A glutamate ends the target chain, and the starting nanobody meets it with a framework tyrosine and a CDR3 arginine. It lies at the edge of an acidic, largely helical site with a few exposed leucines. The target is a sequence from receptor-interacting serine/threonine-protein kinase 1-like isoform X1 of the coral Pocillopora verrucosa. Every structure and binding effect here comes from computation rather than measurement.

Target sequence: MNYSFKDNSDTADDSPRKRRRSSSPSSSDPERNRSTAAPVKAGVPSNDELEDLSLELGGKWEELGGRLGFNQAAITCFDQDYRGLKKKAFKMLMAWKQREGFKATYKVLCDALCDKKVQCALLAEQFCCE

Starting nanobody: QVQLVESGGGLVQAGGSLRLSCAASGSPSYIGKVGWYRQAPGKQREVVATSFLLGSTTYADSVKGRFTISRDNDKNTVDLQMNNLKPEDTADYYCRAFVRLSANNPAQYWGQGTQVTVSS

In silico complex, binder last:
Amino acid sequence: MNYSFKDNSDTADDSPRKRRRSSSPSSSDPERNRSTAAPVKAGVPSNDELEDLSLELGGKWEELGGRLGFNQAAITCFDQDYRGLKKKAFKMLMAWKQREGFKATYKVLCDALCDKKVQCALLAEQFCCE
Amino acid sequence: QVQLVESGGGLVQAGGSLRLSCAASGSPSYIGKVGWYRQAPGKQREVVATSFLLGSTTYADSVKGRFTISRDNDKNTVDLQMNNLKPEDTADYYCRAFVRLSANNPAQYWGQGTQVTVSS
């Protein structure tokens, strides 16, 4: 994902850090980017978090909606009723949260974002993990 | 390439204040979620405060009411004002940002950290 290394990102991290950062997933950073993924948050995403996510989903909102349980007729309604990718995504996510209530958890959202048909693992880490 | 550089750490007596700053260089197209994390010796890293692109913020329970995160999108900085510091706030503090380098190029970065020591 995005630790394509420098080449571009510094995840590649060159810190010498220092110490040996052994290879264990212990904490220090040097390899913090190895996706020892931070834990997935407990609970339900806030409306503000879903709005921020909707800004970044782009055209992936349709595949995400399917993975969150909306059939094609529902996806078509979101697409026809609202204008703009952000608003389509936000209305879909809010409908999901309203439908599922306390079950609209970060874990469910994370799994959907990481699904092979959605392929949004960095967004999952950004919005669903600590 | 973006780099995050923290500053403002140091030694302070309990009850005192420090302000940490994290500056992002390298001209990302925008900075989305950004936050401060800390790791005390022998403990796991934990989130301290988060600022989201549209302005909301969240805080760990242990710091609510004492710490305030703020961001300045013109300067590409994110600050953490830490008031009423306690010895248990002693830790290395790191900033982390999720950015867009270009329209289809998301990335995330960590800073190298700044040490805060609160003496009793």

Numbering runs sequentially along each chain, without an antibody scheme. The terminal glutamate is E130, held by the binder's Y37 and R96. Nearby, CDR3 covers the target's L122, E125 and Q126, while CDR2 rests on the helix spanning D48 to E56. Each trial mutates the binder and is compared with the incumbent, the best design so far.

## Trial 1: positions 32 and 105

The mutations are G32→S in CDR1 and N105→D in CDR3, where neither old residue keeps steady contact with the target. Carrying both, the binder is predicted to bind far better than the starting design, and becomes the incumbent.

S32 hydrogen-bonds to the target's E56 and Q126, and D105 forms a salt bridge with its R32. The pose shifts, bringing binder P106 and A107 against R32 too. A small hydroxyl linking two helices and an acid facing an arginine both make chemical sense, but their effects cannot be separated here.

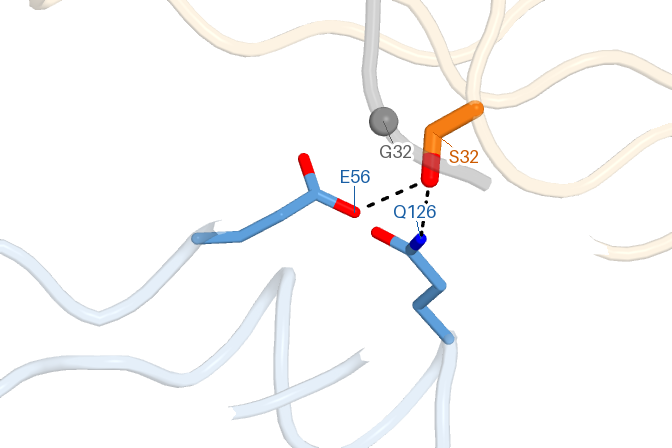
G32→S near E56 and Q126, with the old side chain gray, the new one orange and target residues blue. These views use one predicted model apiece and draw its polar contacts as dashes; the text counts only contacts that most of the models share.

## Trial 2: position 104

N104→D adds a charge at a CDR3 position with no steady target contact. Per the model, it probably does not alter affinity, and the incumbent stays. The pose shifts, but D104 finds no partner either, which may explain the indifference.

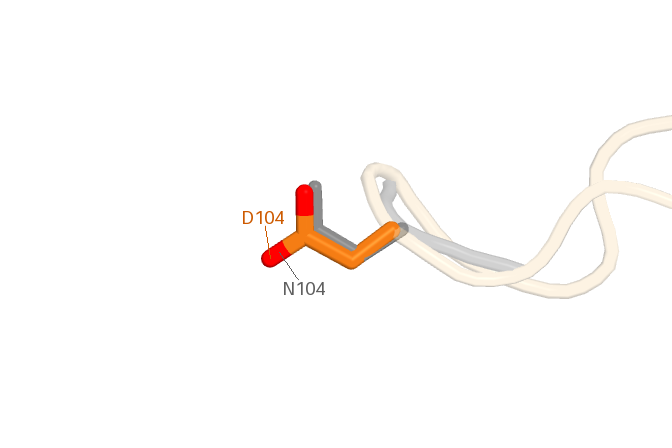
N104→D, with no target residue close enough to draw.

## Trial 3: positions 53 and 107

L53→Y replaces a CDR2 leucine lying against the target's L55, and A107→L enlarges a CDR3 alanine resting on its R32. The pair is expected to weaken binding greatly and is dropped.

Y53 makes a backbone hydrogen bond to D52 but gives up L55, while L107 only grazes L122. Binder P106 loses both R32 and L122. Extra bulk at either position may be dislodging the loops.

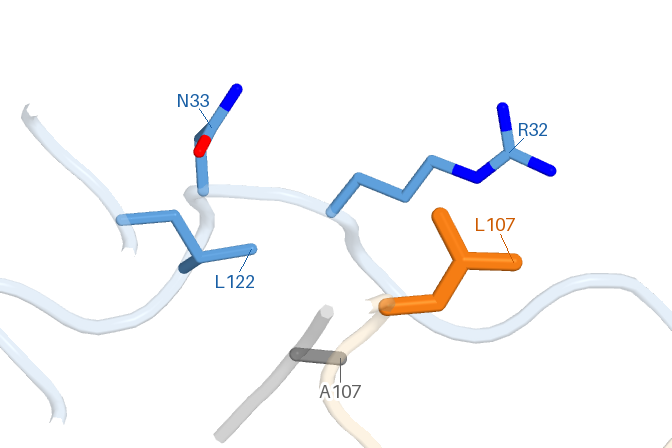
A107→L with the target's R32, N33 and L122.

## Trial 4: positions 33 and 53

K33→Y changes a CDR1 lysine that lies along the target's Q126 and hydrogen-bonds to the backbone of Q126 and C129. L53→H changes the leucine against L55. It would seem that the pair leaves predicted affinity far lower, so the incumbent stands.

No reliable pose emerges. Lysine's amine suits the backbone carbonyls at a helix end, and tyrosine may be a poor substitute, though H53 could also be responsible.

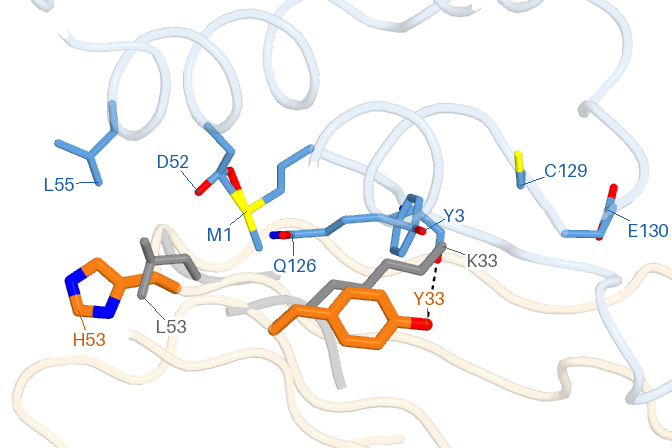
K33→Y and L53→H, with target residues including D52, L55, Q126 and C129.

## Trial 5: positions 28, 53 and 104

P28→V in CDR1 and N104→D alter residues without steady contacts, while L53→R replaces the leucine on the target's L55. With these three, the binder is predicted to bind better than the incumbent and takes its place.

R53 still lies against L55, V28 and D104 stay clear of the target, and binder Y30 now leans on E56. Arginine may work by offering a hydrocarbon stem to the leucine and a positive tip to acidic surroundings. D104 made little difference alone, but V28 could share the credit.

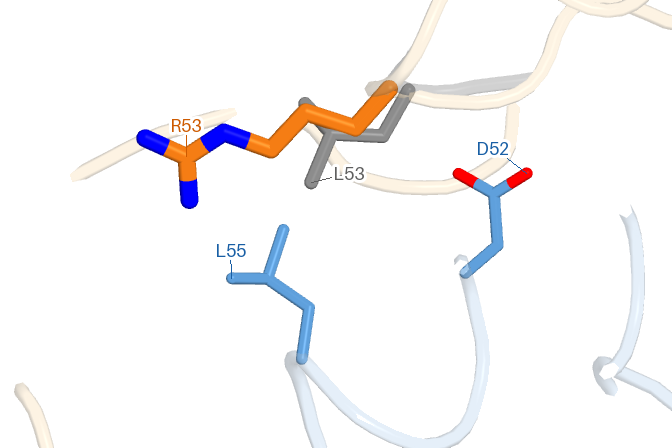
L53→R beside the target's D52 and L55.

## Trial 6: position 108

Q108→E charges a CDR3 glutamine that hydrogen-bonds to the target's E125 and N33 and rests against N33 and L122. The model suggests that it lowers affinity, and it is not kept.

E108 sits close to the like-charged E125. The pose shifts, and the binder's Y30 hydrogen bond and D105 salt bridge disappear. Because the shape hardly changes, the likely cause is the exchange of a hydrogen-bond donor for a repelling charge.

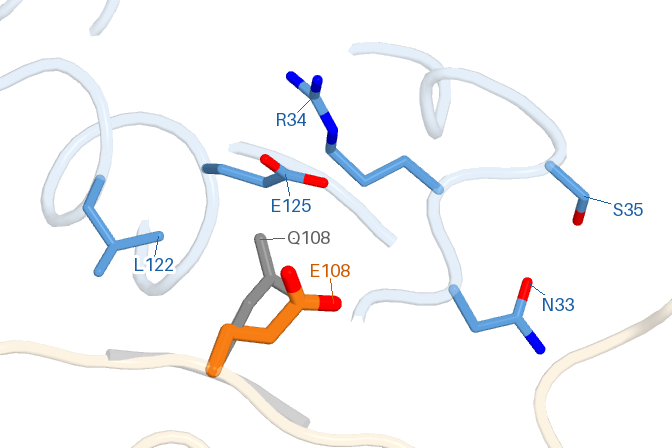
Q108→E among the target's N33, R34, S35, L122 and E125.

## Trial 7: positions 30, 33 and 107

Y30→F removes the hydroxyl from a CDR1 residue bonded to the target's E56. K33→S shortens the lysine reaching Q126 and C129, and A107→W puts a large ring where alanine meets R32. Together they are expected to weaken binding severely, and none is retained.

The model cannot place this variant with confidence. Lost hydrogen bonds and crowding are both plausible causes.

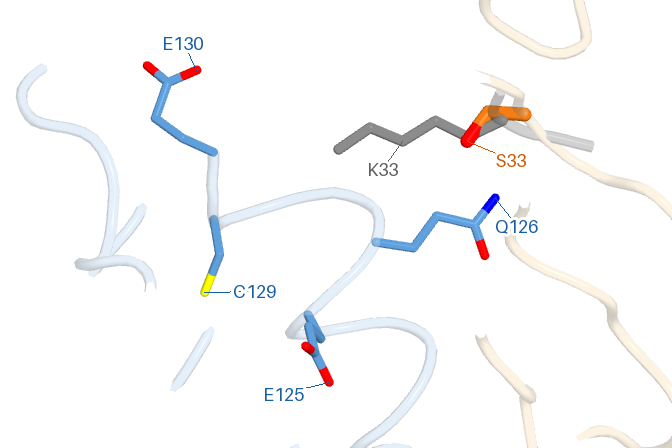
K33→S laid onto the earlier pose, near the target's E125, Q126, C129 and E130.

## Trial 8: positions 104 to 106

D104→E lengthens a residue with no steady contact, and D105→N neutralizes the partner of the target's R32. P106→L replaces a proline that touches L122 and bonds to R32 through its backbone. Predicted affinity seems to remain about where it was, so the incumbent holds.

The contacts with R32 go, but L106 reaches both L122 and L123. Wider hydrophobic contact may offset the loss, or the salt bridge may be worth less than it appears.

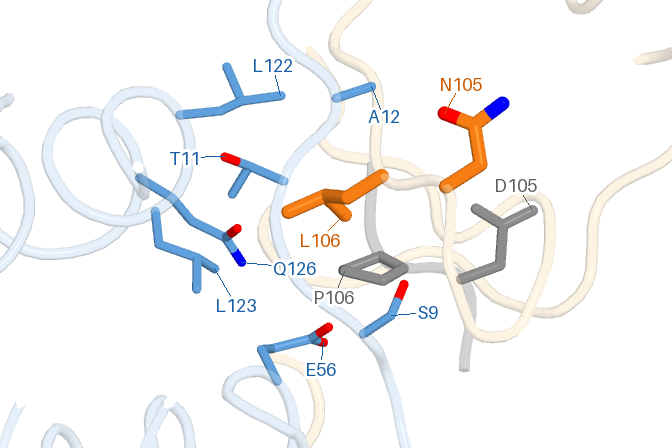
P106→L and D105→N, with target residues including E56, L122, L123 and Q126.

## Trial 9: positions 32, 100 and 101

S32→L replaces the serine linking the target's E56 and Q126. In CDR3, R100→Y removes a salt bridge and backbone hydrogen bond to E56, and L101→Y changes a residue that merely brushes R32. Carrying these, the binder is predicted to bind far worse than the incumbent, which remains.

There is no dependable pose to inspect. Stripping E56 of polar partners is a reasonable explanation, although no mutation is isolated.

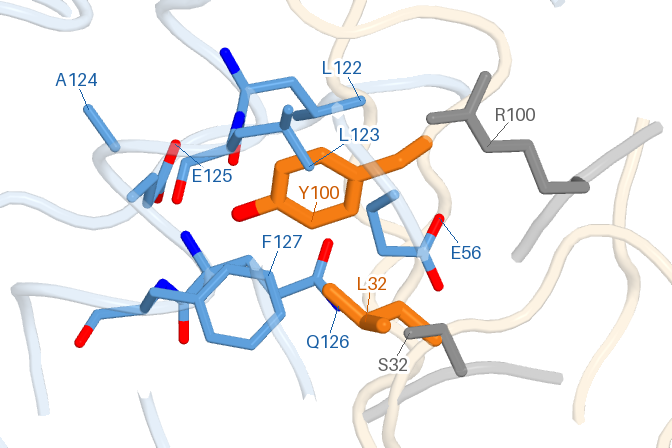
R100→Y and S32→L laid onto the earlier pose, near target residues including E56 and Q126.

## Trial 10: positions 53, 104 and 107

R53→E reverses the charge beside the target's L55. D104→G removes a side chain with no steady contact, and A107→G removes the methyl against R32. Per the model, the set probably lowers affinity sharply, and it is discarded.

The binder's placement is uncertain. E53 might be repelled by D52 and E56, and the glycines might make CDR3 too flexible.

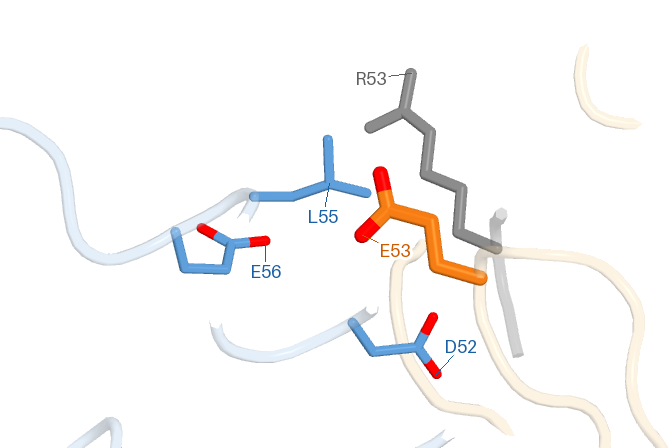
R53→E with the target's D52, L55 and E56.

## Trial 11: positions 54, 98 and 108

L54→Q changes a CDR2 leucine nestled against the target's E51, D52 and L55. F98→Y adds a hydroxyl to the CDR3 ring covering L122, E125 and Q126, and Q108→A trims the glutamine bonded to N33 and E125. The combination is expected to weaken binding and is set aside.

Y98 keeps the ring contacts and adds a hydrogen bond to E125. However, Q54 touches only D52, A108 pairs its backbone with E31 instead of N33, and binder Y30 leaves E56. These losses apparently outweigh the gains.

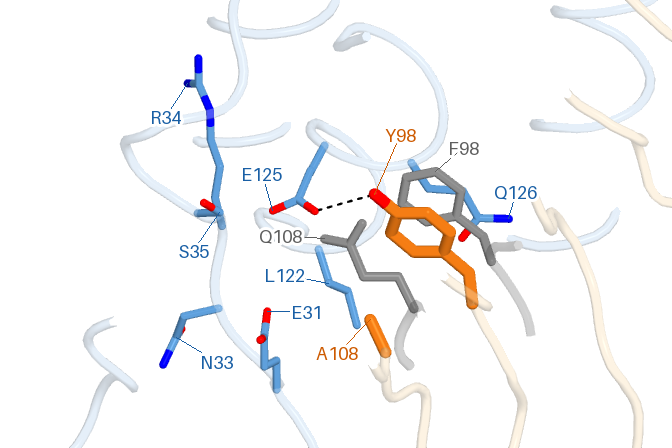
Q108→A and F98→Y, with target residues including E31, N33, L122, E125 and Q126.

## Trial 12: positions 103, 107 and 108

A103→P alters a CDR3 residue without steady contact. A107→G removes the side chain on the target's R32, and Q108→E changes the partner of N33 and E125. It would seem that modelled affinity ends up lower, leaving the incumbent in place.

The binder adopts a different pose, with P103 still out of contact and G107 just skimming L122. E108 again lies near E125, and the repulsion suspected in trial 6 could be enough to explain this.

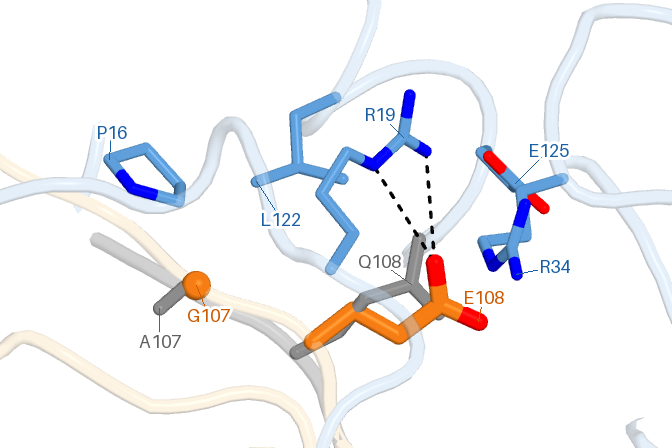
Q108→E and A107→G, with the old binder laid onto the new pose, near target residues including R34, L122 and E125.

## Trial 13: position 106

P106→V replaces the proline that touches the target's L122 and makes a backbone bond to R32. Carrying it, the binder is predicted to bind worse than the incumbent, so proline stays.

V106 keeps L122 but loses R32 as the pose shifts. Leucine lost the same bond in trial 8 without a net penalty, though alongside other mutations. Perhaps valine is too short to compensate by reaching L123.

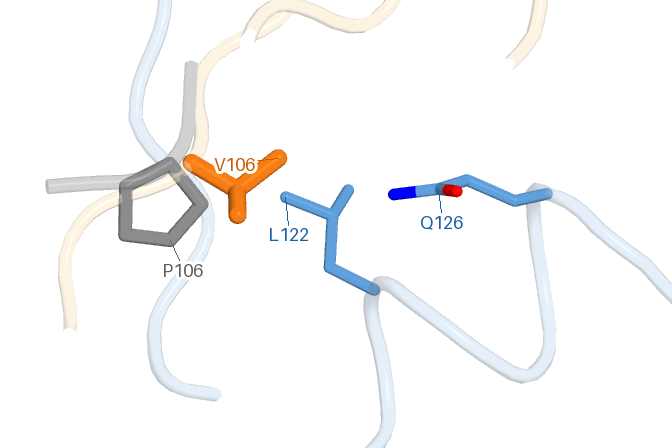
P106→V, with the old binder laid onto the new pose, beside the target's L122 and Q126.

## Trial 14: positions 52 and 105

F52→M changes a CDR2 ring lying on the target's D52 and F127, and D105→Y replaces the acid paired with R32. According to the model, they probably reduce affinity, and neither is carried forward.

M52 keeps the same neighbors, Y105 has no steady contact, and binder Y30 slips off E56. The salt bridge also vanished in trial 8 with no net cost, so its loss may not be the whole explanation.

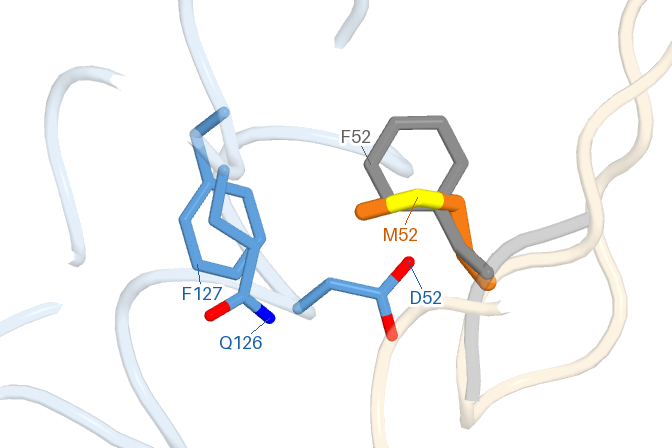
F52→M with the target's D52, Q126 and F127.

## Trial 15: position 31

I31→L moves a side-chain branch in a CDR1 residue with no steady target contact. It is expected to improve binding, and this variant becomes the incumbent.

L31 makes no steady contact either, and binder Y30 stops leaning on the target's E56 while keeping its hydrogen bond. The contacts do not explain the gain, which might come from how CDR1 folds.

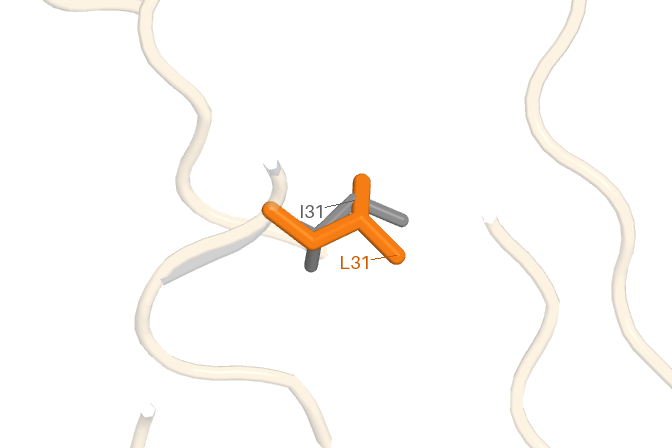
I31→L, with no target residue near enough to show.

## Trial 16: positions 56 and 98

S56→R enlarges a CDR2 serine touching the target's D48, and F98→K replaces the ring over L122, E125 and Q126. Computed affinity appears far lower, and the incumbent is unchanged.

No trustworthy pose results. Positive charge might seem suited to these acidic neighbors, but lysine lacks the ring's broad hydrophobic face, and arginine may not fit where serine did.

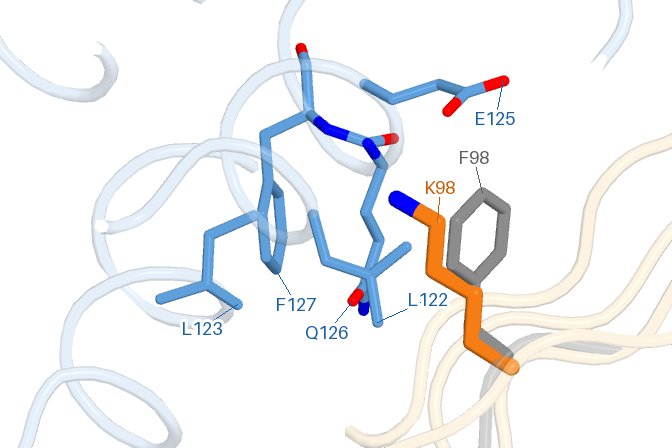
F98→K laid onto the earlier pose, near target residues including L122, E125 and Q126.

## Trial 17: positions 54 and 108

L54→P replaces the leucine that contacts the target's E51, D52 and L55 and bonds to D52 through its backbone. Q108→I replaces the glutamine bonded to N33 and E125. With both, the binder is predicted to bind far worse than the incumbent, and they are dropped.

The model settles on no convincing arrangement. Proline has no backbone NH and isoleucine no polar side chain, so either could break a hydrogen bond.

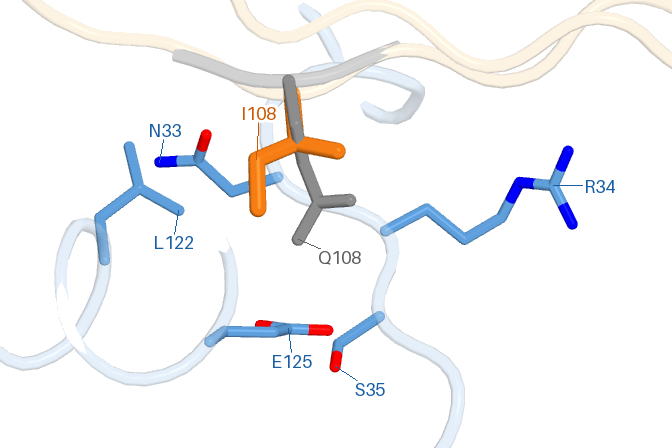
Q108→I laid onto the earlier pose, near target residues including N33, L122 and E125.

## Trial 18: positions 54 and 98

L54→F puts a ring where leucine meets the target's E51, D52 and L55, while F98→K removes the ring covering L122, E125 and Q126. Per the model, the pair probably lowers affinity greatly, so the incumbent stays.

Again the pose is unresolved. Sharing K98 with trial 16 makes that residue a suspect, but it is never tested alone, and F54 may be too bulky.

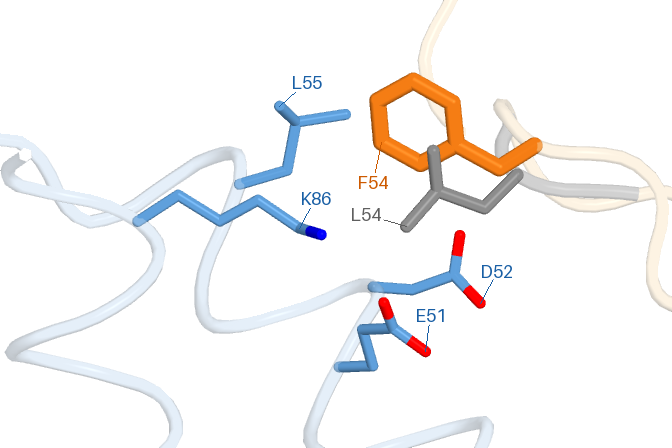
L54→F laid onto the earlier pose, beside the target's E51, D52, L55 and K86.

## The resulting design

The best design comes from trial 15 and carries P28→V, I31→L, G32→S, L53→R, N104→D and N105→D. Its interface is modelled with confidence, and it is predicted to bind far better than the starting nanobody.

Best design: QVQLVESGGGLVQAGGSLRLSCAASGSVSYLSKVGWYRQAPGKQREVVATSFRLGSTTYADSVKGRFTISRDNDKNTVDLQMNNLKPEDTADYYCRAFVRLSADDPAQYWGQGTQVTVSS

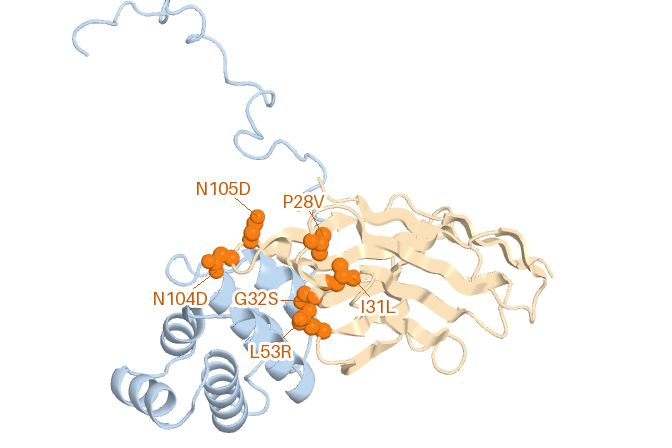
The whole final complex, with the target pale blue, the binder pale orange and side chains that differ from the start as orange spheres.

## What the target wants

The predictions favor hydrogen-bond donors and positive charges placed against the target's acids and backbone carbonyls. Binder Y30, S32 and R100 surround E56, K33 meets the backbone of Q126 and C129, and Y37 and R96 hold E130. R96 and the neutral amide of Q108 both engage E125.

Between these polar anchors, they favor fitted nonpolar surfaces: leucine at binder position 54 and a long stem such as arginine's at 53 against L55, and rings at 52 on F127 and at 98 over L122. Along the target's loop at R32 and N33, the preferred binder has an acid at 105, proline at 106 and a small alanine at 107, though the acid can be lost in a suitable combination. Away from the contacts, leucine is favored over isoleucine at 31.

The clearest things to avoid, each tested alone, are glutamate at binder position 108 and valine at 106. The predictions also disfavor an acid or ring at 53, bulk at 107, lysine at 98, replacing K33 or L54, and removing the partners of the target's E56, but those warnings rest on mutations made in combination.